Designing a nanobody against NirD

NirD is the small subunit of a bacterial nitrite reductase. The site in question combines a short helix near the start of the chain, parts of several strands, and the loops beside them. All the structures and binding effects described here are predicted by computer, and none has been measured in a lab.

The target sequence: MKVATLKELPRSGGKVVKASGTLIALFNVNGTLYAIDNECPHQGGPLAEGDLKGTMVRCPWHLWQYDVTSGQCLSNPYGHVRSYPVEVTDGEVWVTIGRD

The starting binder, a nanobody of 126 residues: QVQLQESGGGLVQAGGSLRLSCAASGGTSGLYAMAWFRQAPGKAREFAAGITVVFESTDYEDSVKGRFTISRDNAKNTMYLQMNSLKPEDTAVYYCAATKRSTTNGPWGESLYDYWGKGTQVTVSS

Here is the predicted structure of the unmutated complex.
């Protein structure tokens, strides 16, 4: 589903978007867009506001770290957030959020 | 319809430099990325370097990292490739290409590119 136009995305850092009631954090890593759940599963911190270095984002509340390409938590081997396919076409950003 | 015009190719001795230009015109609204692909004699065409339009994020094939620099002048809709420390292995036809698309694997796959220039020859002598 369409979640944003390309112009709406910040040059750096993350952007929160909403898709079917779900808050999703979008990130740009070397020209590729990645999408993960915005809610940090630790205590709900907003991952889109986290510090992004390469493919790693750090939750701003308790500094848990996630790989934005896969959703894998680097701070807890059993933790993760969902990741979502992202496509861009003709200036529009599209995210696939599963079966609807 | 996007149109792409390359310039700057030529003959240079190993160790030399060249700067390629690609001017984009026509329906350029919605472009996501521009890239240089190169085709050496007898080989498949391969990605060399790319730049995204809005964010100016760059990517390079490993064999050109540190020697090639891609840039873009937004006011002129023109992409540049500065090629330094050229080697005979860099001899190829260099194609400018553009896409309005990106996928889960990013915008650098050749199959995403719908708009192509005619190519410019770069020849590096030993």
């Amino acid at each position: 589903m369409k979640v944003a136009t390309l112009k709406e995305l910040p040059r750096s850092g993350g952007k929160v978007v909403k898709a079917s009631g779900t808050l999703i954090a979008l990130f740009n890593v070397n020209g590729t867009l990645y999408a993960i759940d915005n809610e940090c599963p630790h205590q709900g911190g907003p991952l889109a506001e986290g510090d992004l270095k390469g493919t790693m984002v750090r939750c701003p509340w308790h500094l848990w770290q996630y790989d934005v390409t896969s959703g894998q938590c680097l701070s807890n081997p059993y933790g993760h957030v969902r990741s979502y396919p992202v496509e861009v076409t003709d200036g529009e950003v599209w995210v696939t959020i599963g079966r609807d | 319809q996007v149109q792409l015009q390359e310039s700057g190719g030529g003959l240079v001795q190993a160790g030399g430099s060249l700067r390629l230009s690609c001017a984009a015109s026509g329906g350029t609204s919605g472009l996501y990325a521009m890239a240089w692909f190169r085709q050496a004699p007898g080989k498949a065409r391969e990605f060399a370097a790319g730049i995204t339009v809005v964010f100016e994020s760059t990517d390079y094939e490993d064999s050109v990292k540190g020697r090639f620099t891609i840039s873009r002048d937004n006011a002129k809709n023109t992409m540049y490739l500065q090629m330094n420390s050229l080697k005979p292995e860099d001899t190829a036809v260099y194609y400018c290409a553009a896409t309005k698309r990106s996928t889960t694997n990013g915008p650098w796959g050749e199959s995403l590119y719908d708009y192509w220039g005619k190519g410019t020859q770069v020849t590096v002598s030993s």

Residues are numbered sequentially along each chain, with no antibody numbering scheme. In the starting model, the binder's CDR2 loop meets the target around L6, L9, R11 and N28. CDR3 runs along the target's V86 to D90, pairing backbone with backbone, while Y32 of CDR1 touches the target's L6 and V88. Each round makes substitutions in the binder and compares the result with the reference, the best design up to that point.

In round 1, the binder bearing E56G, T104S and N105A is predicted to engage the target about as tightly as the reference does. Glycine at 56 in CDR2 gives up a salt bridge to the target's R11. In CDR3, S104 keeps threonine's backbone hydrogen bond to the target's V86, and position 105 only grazes the target either way. The salt bridge looks dispensable, though the other changes could mask its loss. The starting design remains the reference.

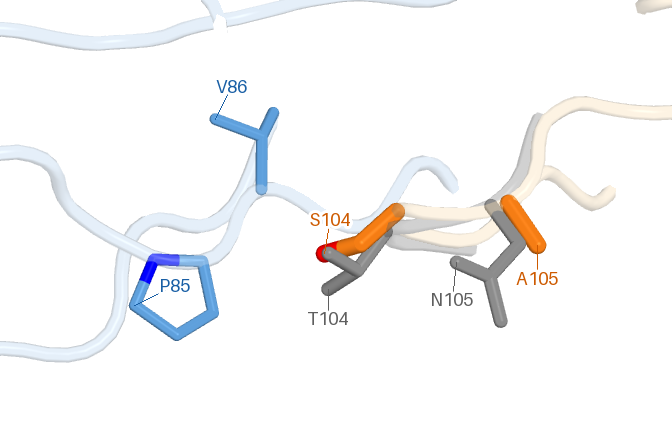
T104S and N105A near the target's P85 and V86, with old side chains in gray, new ones in orange and target residues in blue. In every panel, a dashed line is a polar contact in that particular model; the text follows the consensus of the predictions, so the two can differ.

Round 2 combines V54D, T104S and G109P, which seem binding-neutral in the prediction. In CDR2, aspartate trades valine's contact with the target's L6 for a salt bridge to K7 and a backbone hydrogen bond to R11. Meanwhile S104 loses the bond to the target's V86, and position 109 in CDR3 still makes no lasting contact. Gains and losses may cancel, and nothing is carried forward.

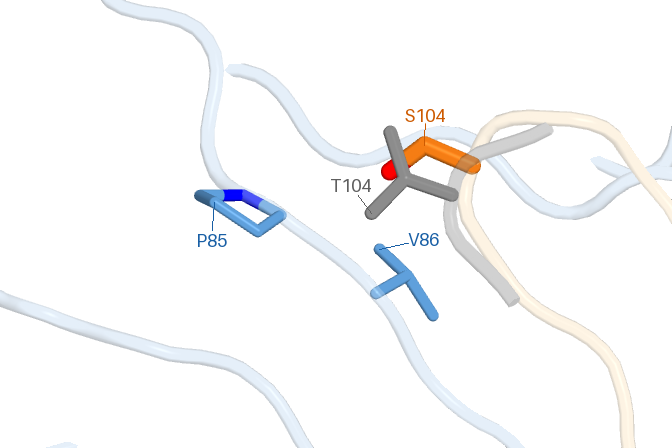
T104S beside the target's P85 and V86.

With V54Y and T104S in round 3, the complex is predicted to form far more readily. Valine touched only the target's L6, whereas tyrosine lies against L6, K7 and R11. It also hydrogen-bonds to the backbone of K7 and L9, and its own backbone bonds to R11. That suits a residue with a broad ring for covering nonpolar atoms and a hydroxyl for exposed backbone.

The binder's neighboring F55 now reaches the target's L33, and S104 adds a second hydrogen bond to the target's V86. Since T104S also appears in both neutral rounds, tyrosine is the likelier source of the gain, though it is not tested alone. Both substitutions enter the new reference.

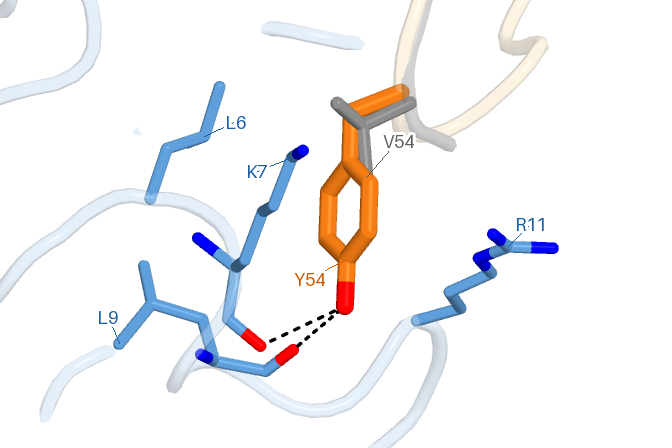
V54Y with the target's L6, K7, L9 and R11.

The round 4 binder, bearing F55S, S104A and G106K, is predicted to engage the target far less tightly than the reference. The model cannot place it reliably, so only the old contacts offer clues. Serine removes a ring that touched the target's L6, L9, R11, N28 and L33. Alanine removes the hydroxyl near the target's V86, and lysine adds bulk and charge to CDR3. Any of these could contribute, and the reference stands.

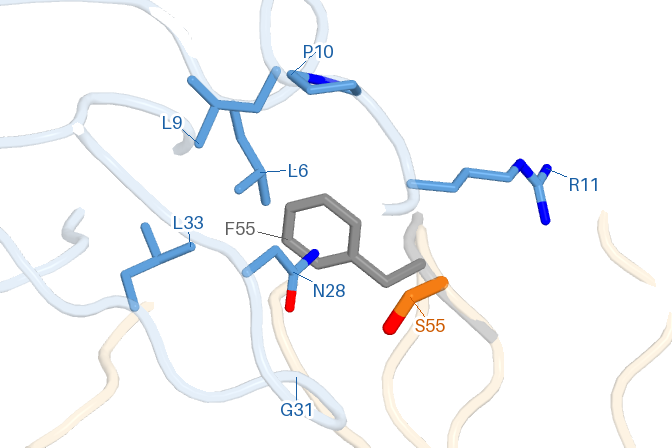
F55S among the target's L6, L9, R11, N28 and L33.

Round 5 pairs F55S with T103Y, and these seem to hurt predicted binding badly. Serine hydrogen-bonds to the target's N28 but abandons the leucines that phenylalanine covered. In CDR3, Y103 gains contact with the target's E87, while S104 loses its extra bond to V86. A few new polar contacts are probably poor payment for uncovering a hydrophobic patch. The pair is dropped.

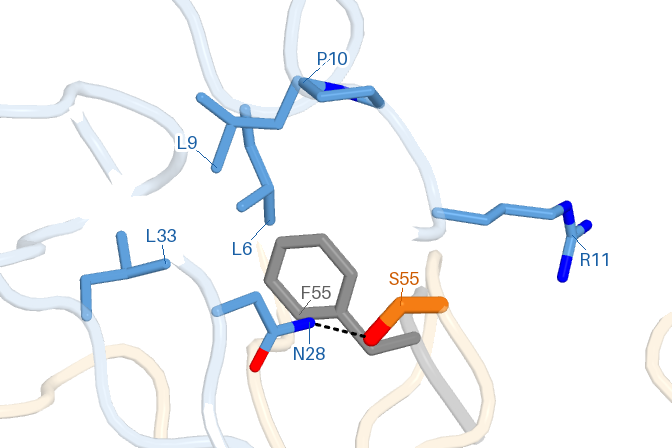
F55S with the target's L6, L9, R11, N28 and L33.

Given Y54N, F55S and S104R in round 6, the complex is expected to form far less readily. No dependable placement emerges. Both CDR2 rings give way to small polar side chains, and a long arginine replaces the serine beside the target's V86. Losing the rings is a plausible cause, but the three changes cannot be separated, and none is kept.

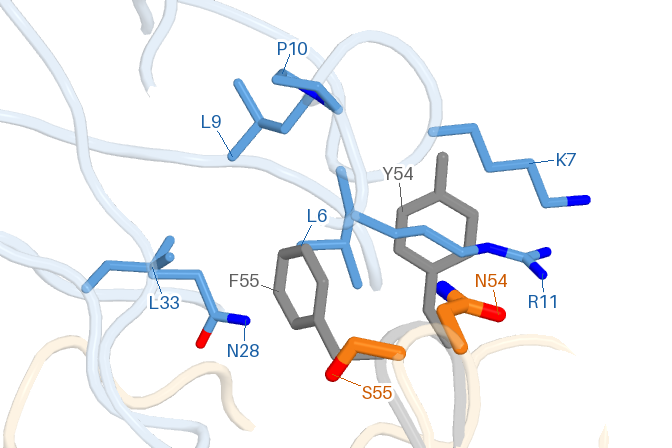
Y54N and F55S near the target's L6, K7, L9 and R11, with the variant laid onto the earlier design's pose.

In round 7, the binder bearing K100R and S104N is predicted to hold the target about as tightly as the reference. Arginine in CDR3 keeps the backbone pairing with the target's D90 and forms a salt bridge to it, as lysine does in the starting model. N104 loses the backbone pairing with the target's V86, but still hydrogen-bonds to that residue and touches P85. These look like even trades, and the reference is unchanged.

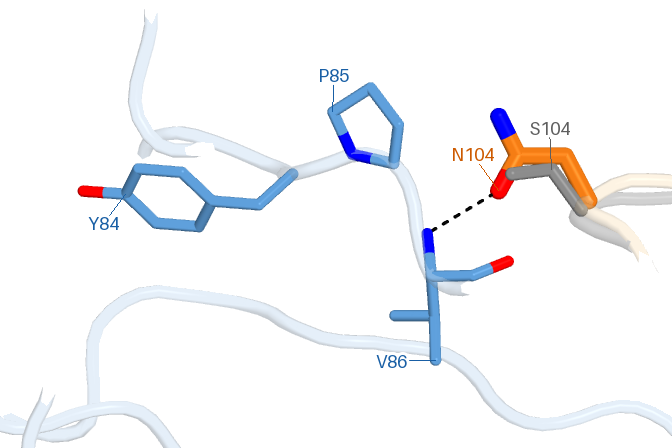
S104N beside the target's Y84, P85 and V86.

Round 8 tries Y54V and G109A, which seem to hurt predicted binding. Valine keeps the contact with the target's L6 and the backbone bond to R11, but loses tyrosine's wider coverage and its bonds to K7 and L9. Position 109 has no steady contact either way. Because S104 is still present, this supports the inference that tyrosine supplies much of the round 3 gain. Y54 stays.

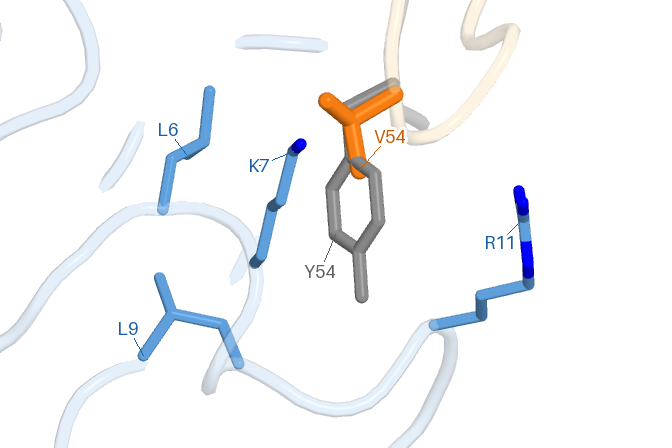
Y54V with the target's L6, K7, L9 and R11.

With Y54V and F55Y in round 9, the modelled complex forms far less readily. V54 touches only the target's L6. Y55 hydrogen-bonds to the backbone of the target's L6 and L9 and lies against L9, P10 and R11, losing phenylalanine's contacts with N28 and L33. The drop exceeds that of round 8, suggesting that the added hydroxyl draws the ring out of a better position. Neither change is kept.

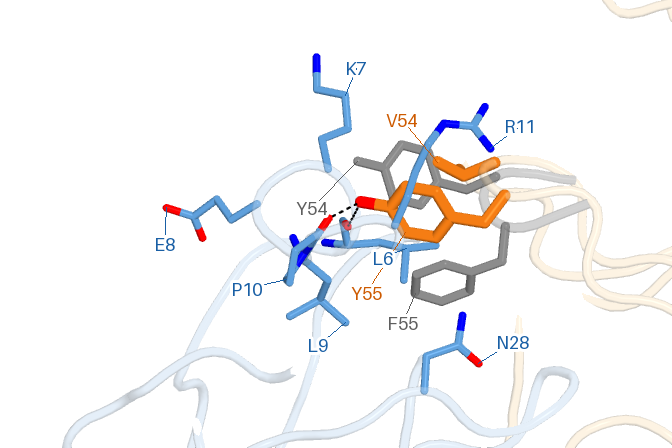
F55Y and Y54V near the target's L6, L9, P10 and R11.

The round 10 binder, bearing Y54P, G106E and P107G, is predicted to engage the target far less tightly, and it has no trustworthy docked structure. Proline removes tyrosine's side-chain contacts and constrains the CDR2 backbone. In CDR3, a flexible glycine becomes charged, and the proline that rested against the target's G31 becomes flexible. Either loop could be disturbed, and the reference stands.

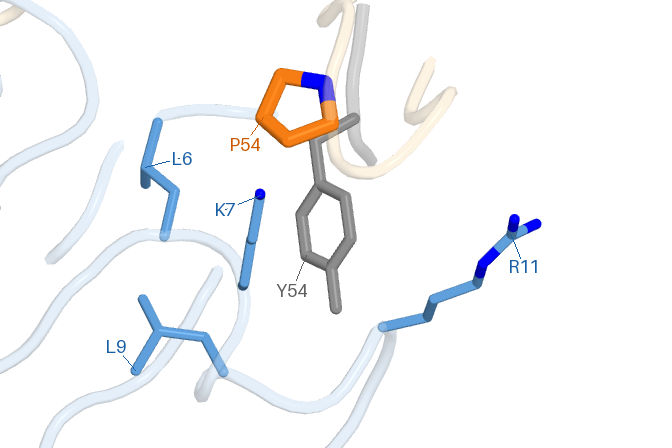
Y54P with the target's L6, K7, L9 and R11.

Round 11 brings S57A, G109L and D114A, which seem to help predicted binding. Alanine in CDR2 keeps serine's contact with the target's N30 and gives up a hydrogen bond to the backbone of G31. Positions 109 and 114 in CDR3 make no lasting target contact before or after. The contacts do not explain this gain, which might come from loop shape or the loss of a negative charge. All three enter the new reference.

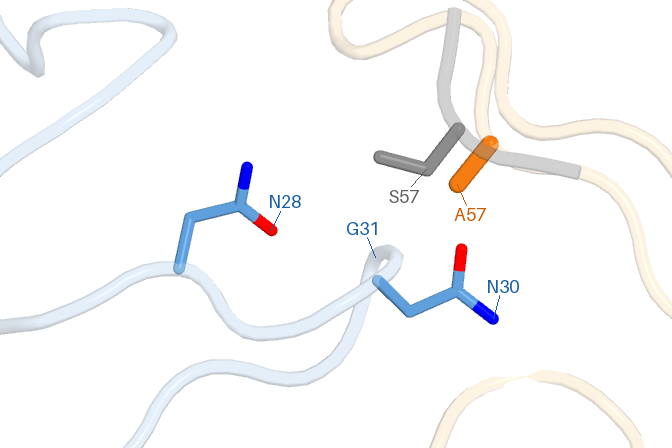
S57A beside the target's N28, N30 and G31.

With S102M and S111R in round 12, the complex is predicted to form about as readily as before. Methionine in CDR3 keeps the backbone pairing with the target's V88 and extends its reach to T32, L33, V86 and E87. However, the binder's S104 loses its extra bond to V86, and position 111 stays clear of the target. Touching more residues brings no evident benefit, so the reference holds.

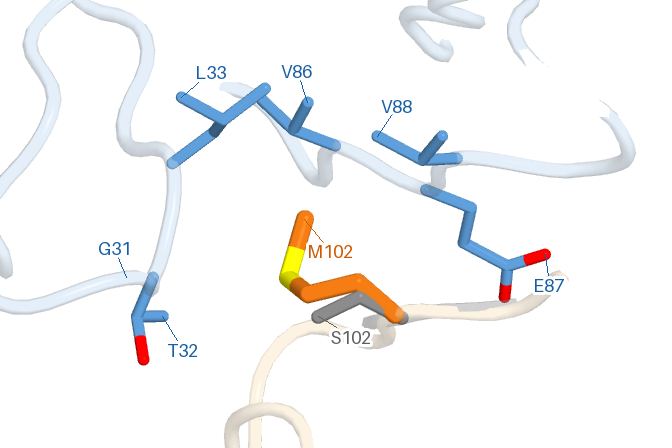
S102M among the target's T32, L33, V86, E87 and V88.

In round 13, the binder bearing V53I and S102M is predicted to engage the target about as tightly as the reference. Neither valine nor isoleucine at 53 in CDR2 makes steady contact. Methionine again spreads across the target's strands, while the binder's S104 loses both bonds to V86. One might offset the other, and the pair is not adopted.

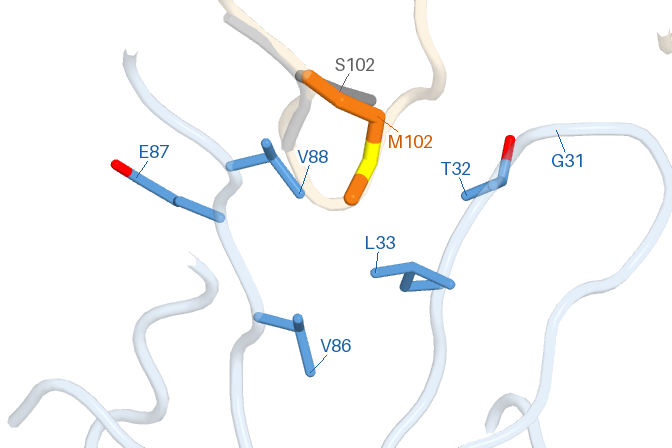
S102M with the target's T32, L33, E87 and V88.

Round 14 combines V53I, S102M and S111R, and the set seems binding-neutral in the model. I53 and R111 stay off the interface. M102 makes its wider contacts, this time with S104's bonds intact, so those lost bonds are unlikely to be all that held it back. The backbone pairing with the target's V88, common to serine and methionine, may matter more than the side chain. The reference is unchanged.

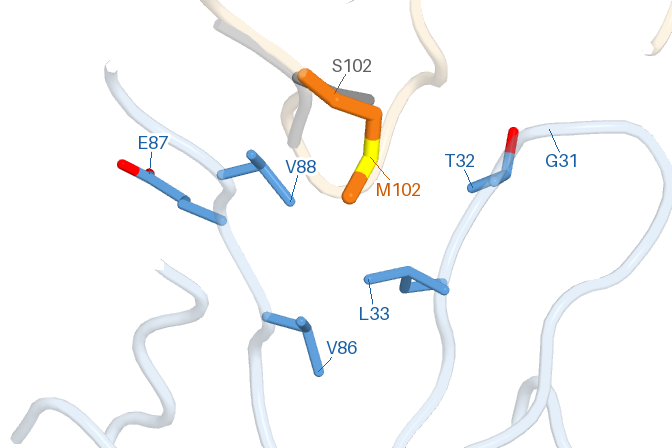
S102M near the target's T32, L33, V86, E87 and V88.

Given F55W and T58I in round 15, the complex is expected to form far less readily. Tryptophan touches the same target residues as phenylalanine and adds a backbone bond to R11. But the binder's Y54 loses its bond to the target's L9 and its side-chain contact with R11, and I58 loses threonine's backbone bond to N30. The larger ring may crowd its neighbor, or isoleucine may shift CDR2. Both are dropped.

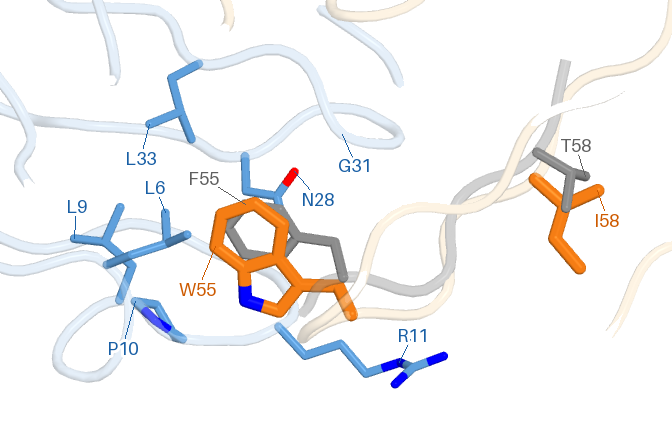
F55W among the target's L6, L9, R11, N28 and L33.

The round 16 binder, bearing G30S and F55V, is predicted to engage the target less tightly than the reference. Serine in CDR1 gains contact with the target's D90. Valine retains the target's L9 and N28 but no longer reaches L6, R11 or L33, and the binder's Y54 loses its bonds to K7 and L9. This suggests that phenylalanine both covers the patch and helps position the tyrosine. The reference stands.

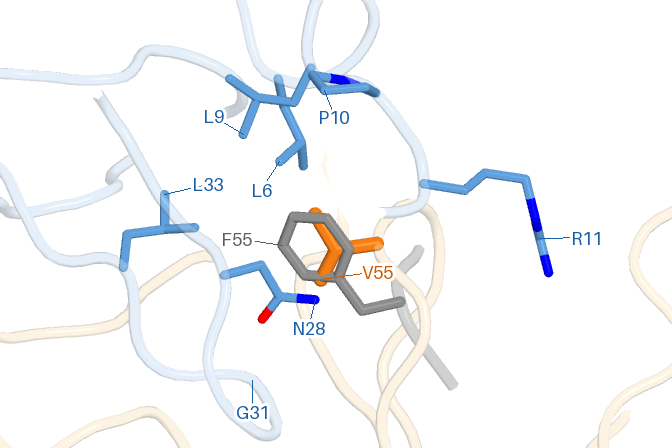
F55V with the target's L6, L9, R11, N28 and L33.

Round 17 tries Y54W, R101H and P107Q, which seem to hurt predicted binding sharply. Tryptophan still touches the target's L6 and K7 and bonds to the backbone of L6 and L9, but it no longer lies against R11. H101 keeps arginine's contact with the target's T89, while Q107 loses proline's light touch. The binder's T58 and S104 also lose their hydrogen bonds, so both loops may sit less well. None of the three is kept.

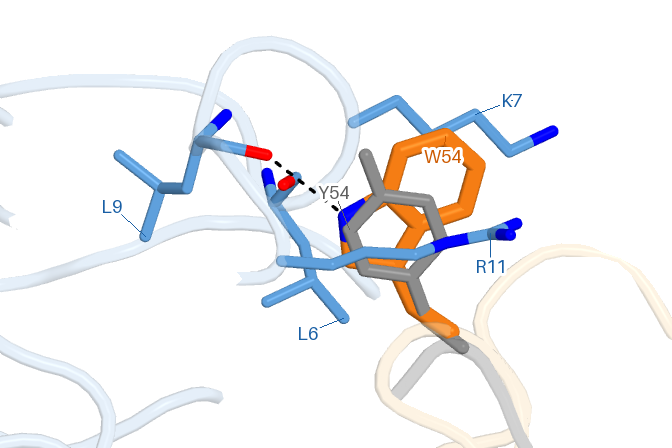
Y54W with the target's L6, K7, L9 and R11.

With Y32K and R101H in round 18, the complex is predicted to form far less readily, and the model finds no convincing arrangement. The binder's Y32 had linked the target's L6 and V88 and hydrogen-bonded to the backbone of G31. A flexible, charged lysine seems a poor match for those nonpolar neighbors. R101H also appears in round 17, however, and may share the blame. The pair is discarded.

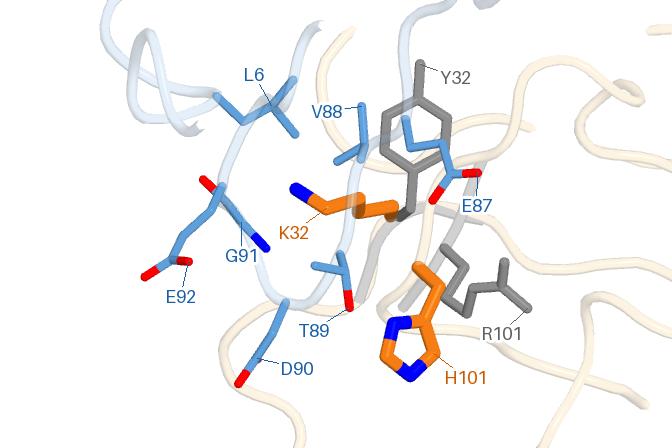
Y32K and R101H near the target's L6, V88, T89 and D90, with the variant laid onto the earlier design's pose.

The best design overall is the one from round 11, carrying V54Y, S57A, T104S, G109L and D114A. It is predicted to bind far better than the start, with a confidently modelled interface.

Its sequence: QVQLQESGGGLVQAGGSLRLSCAASGGTSGLYAMAWFRQAPGKAREFAAGITVYFEATDYEDSVKGRFTISRDNAKNTMYLQMNSLKPEDTAVYYCAATKRSTSNGPWLESLYAYWGKGTQVTVSS

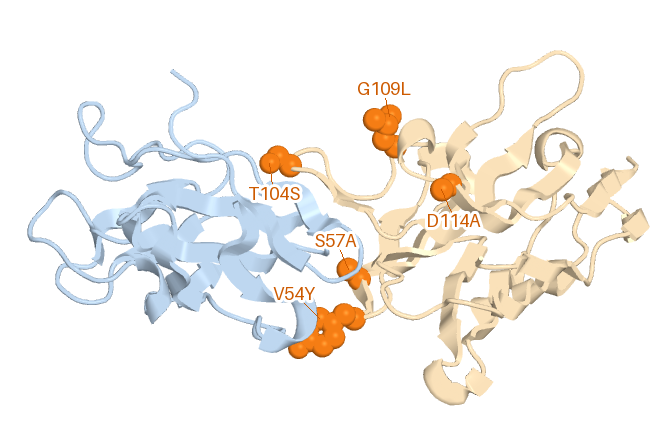
The whole final complex, with the target in pale blue, the binder in pale orange and the side chains that differ from the start as orange spheres.

What this target wants, according to the predictions, is chiefly a well-fitted pair of rings in CDR2. They favor tyrosine at binder position 54, covering the target's L6, K7 and R11 and bonding to nearby backbone. At 55 they favor phenylalanine, against the target's L6, L9 and L33. The best design also retains Y32 across the target's L6 and V88, and holds the target's N30 with a small A57 and the backbone of T58.

In CDR3, the predictions favor keeping binder positions 100, 102 and 104 paired with the backbone of the target's D90, V88 and V86. Lysine or arginine suits 100, opposite the aspartate, and R101 rests against the target's T89. Serine is enough at 102, and a modest polar side chain suits 104. L109 and A114 belong to a favorable set, though their individual roles are unknown.

The predictions argue against shrinking or enlarging the CDR2 rings, adding a hydroxyl at 55, or putting lysine at 32, with the caution that each was tried alongside other changes. Extra contacts alone bring no predicted gain in several rounds, and they are a poor trade when they disturb Y54 and F55.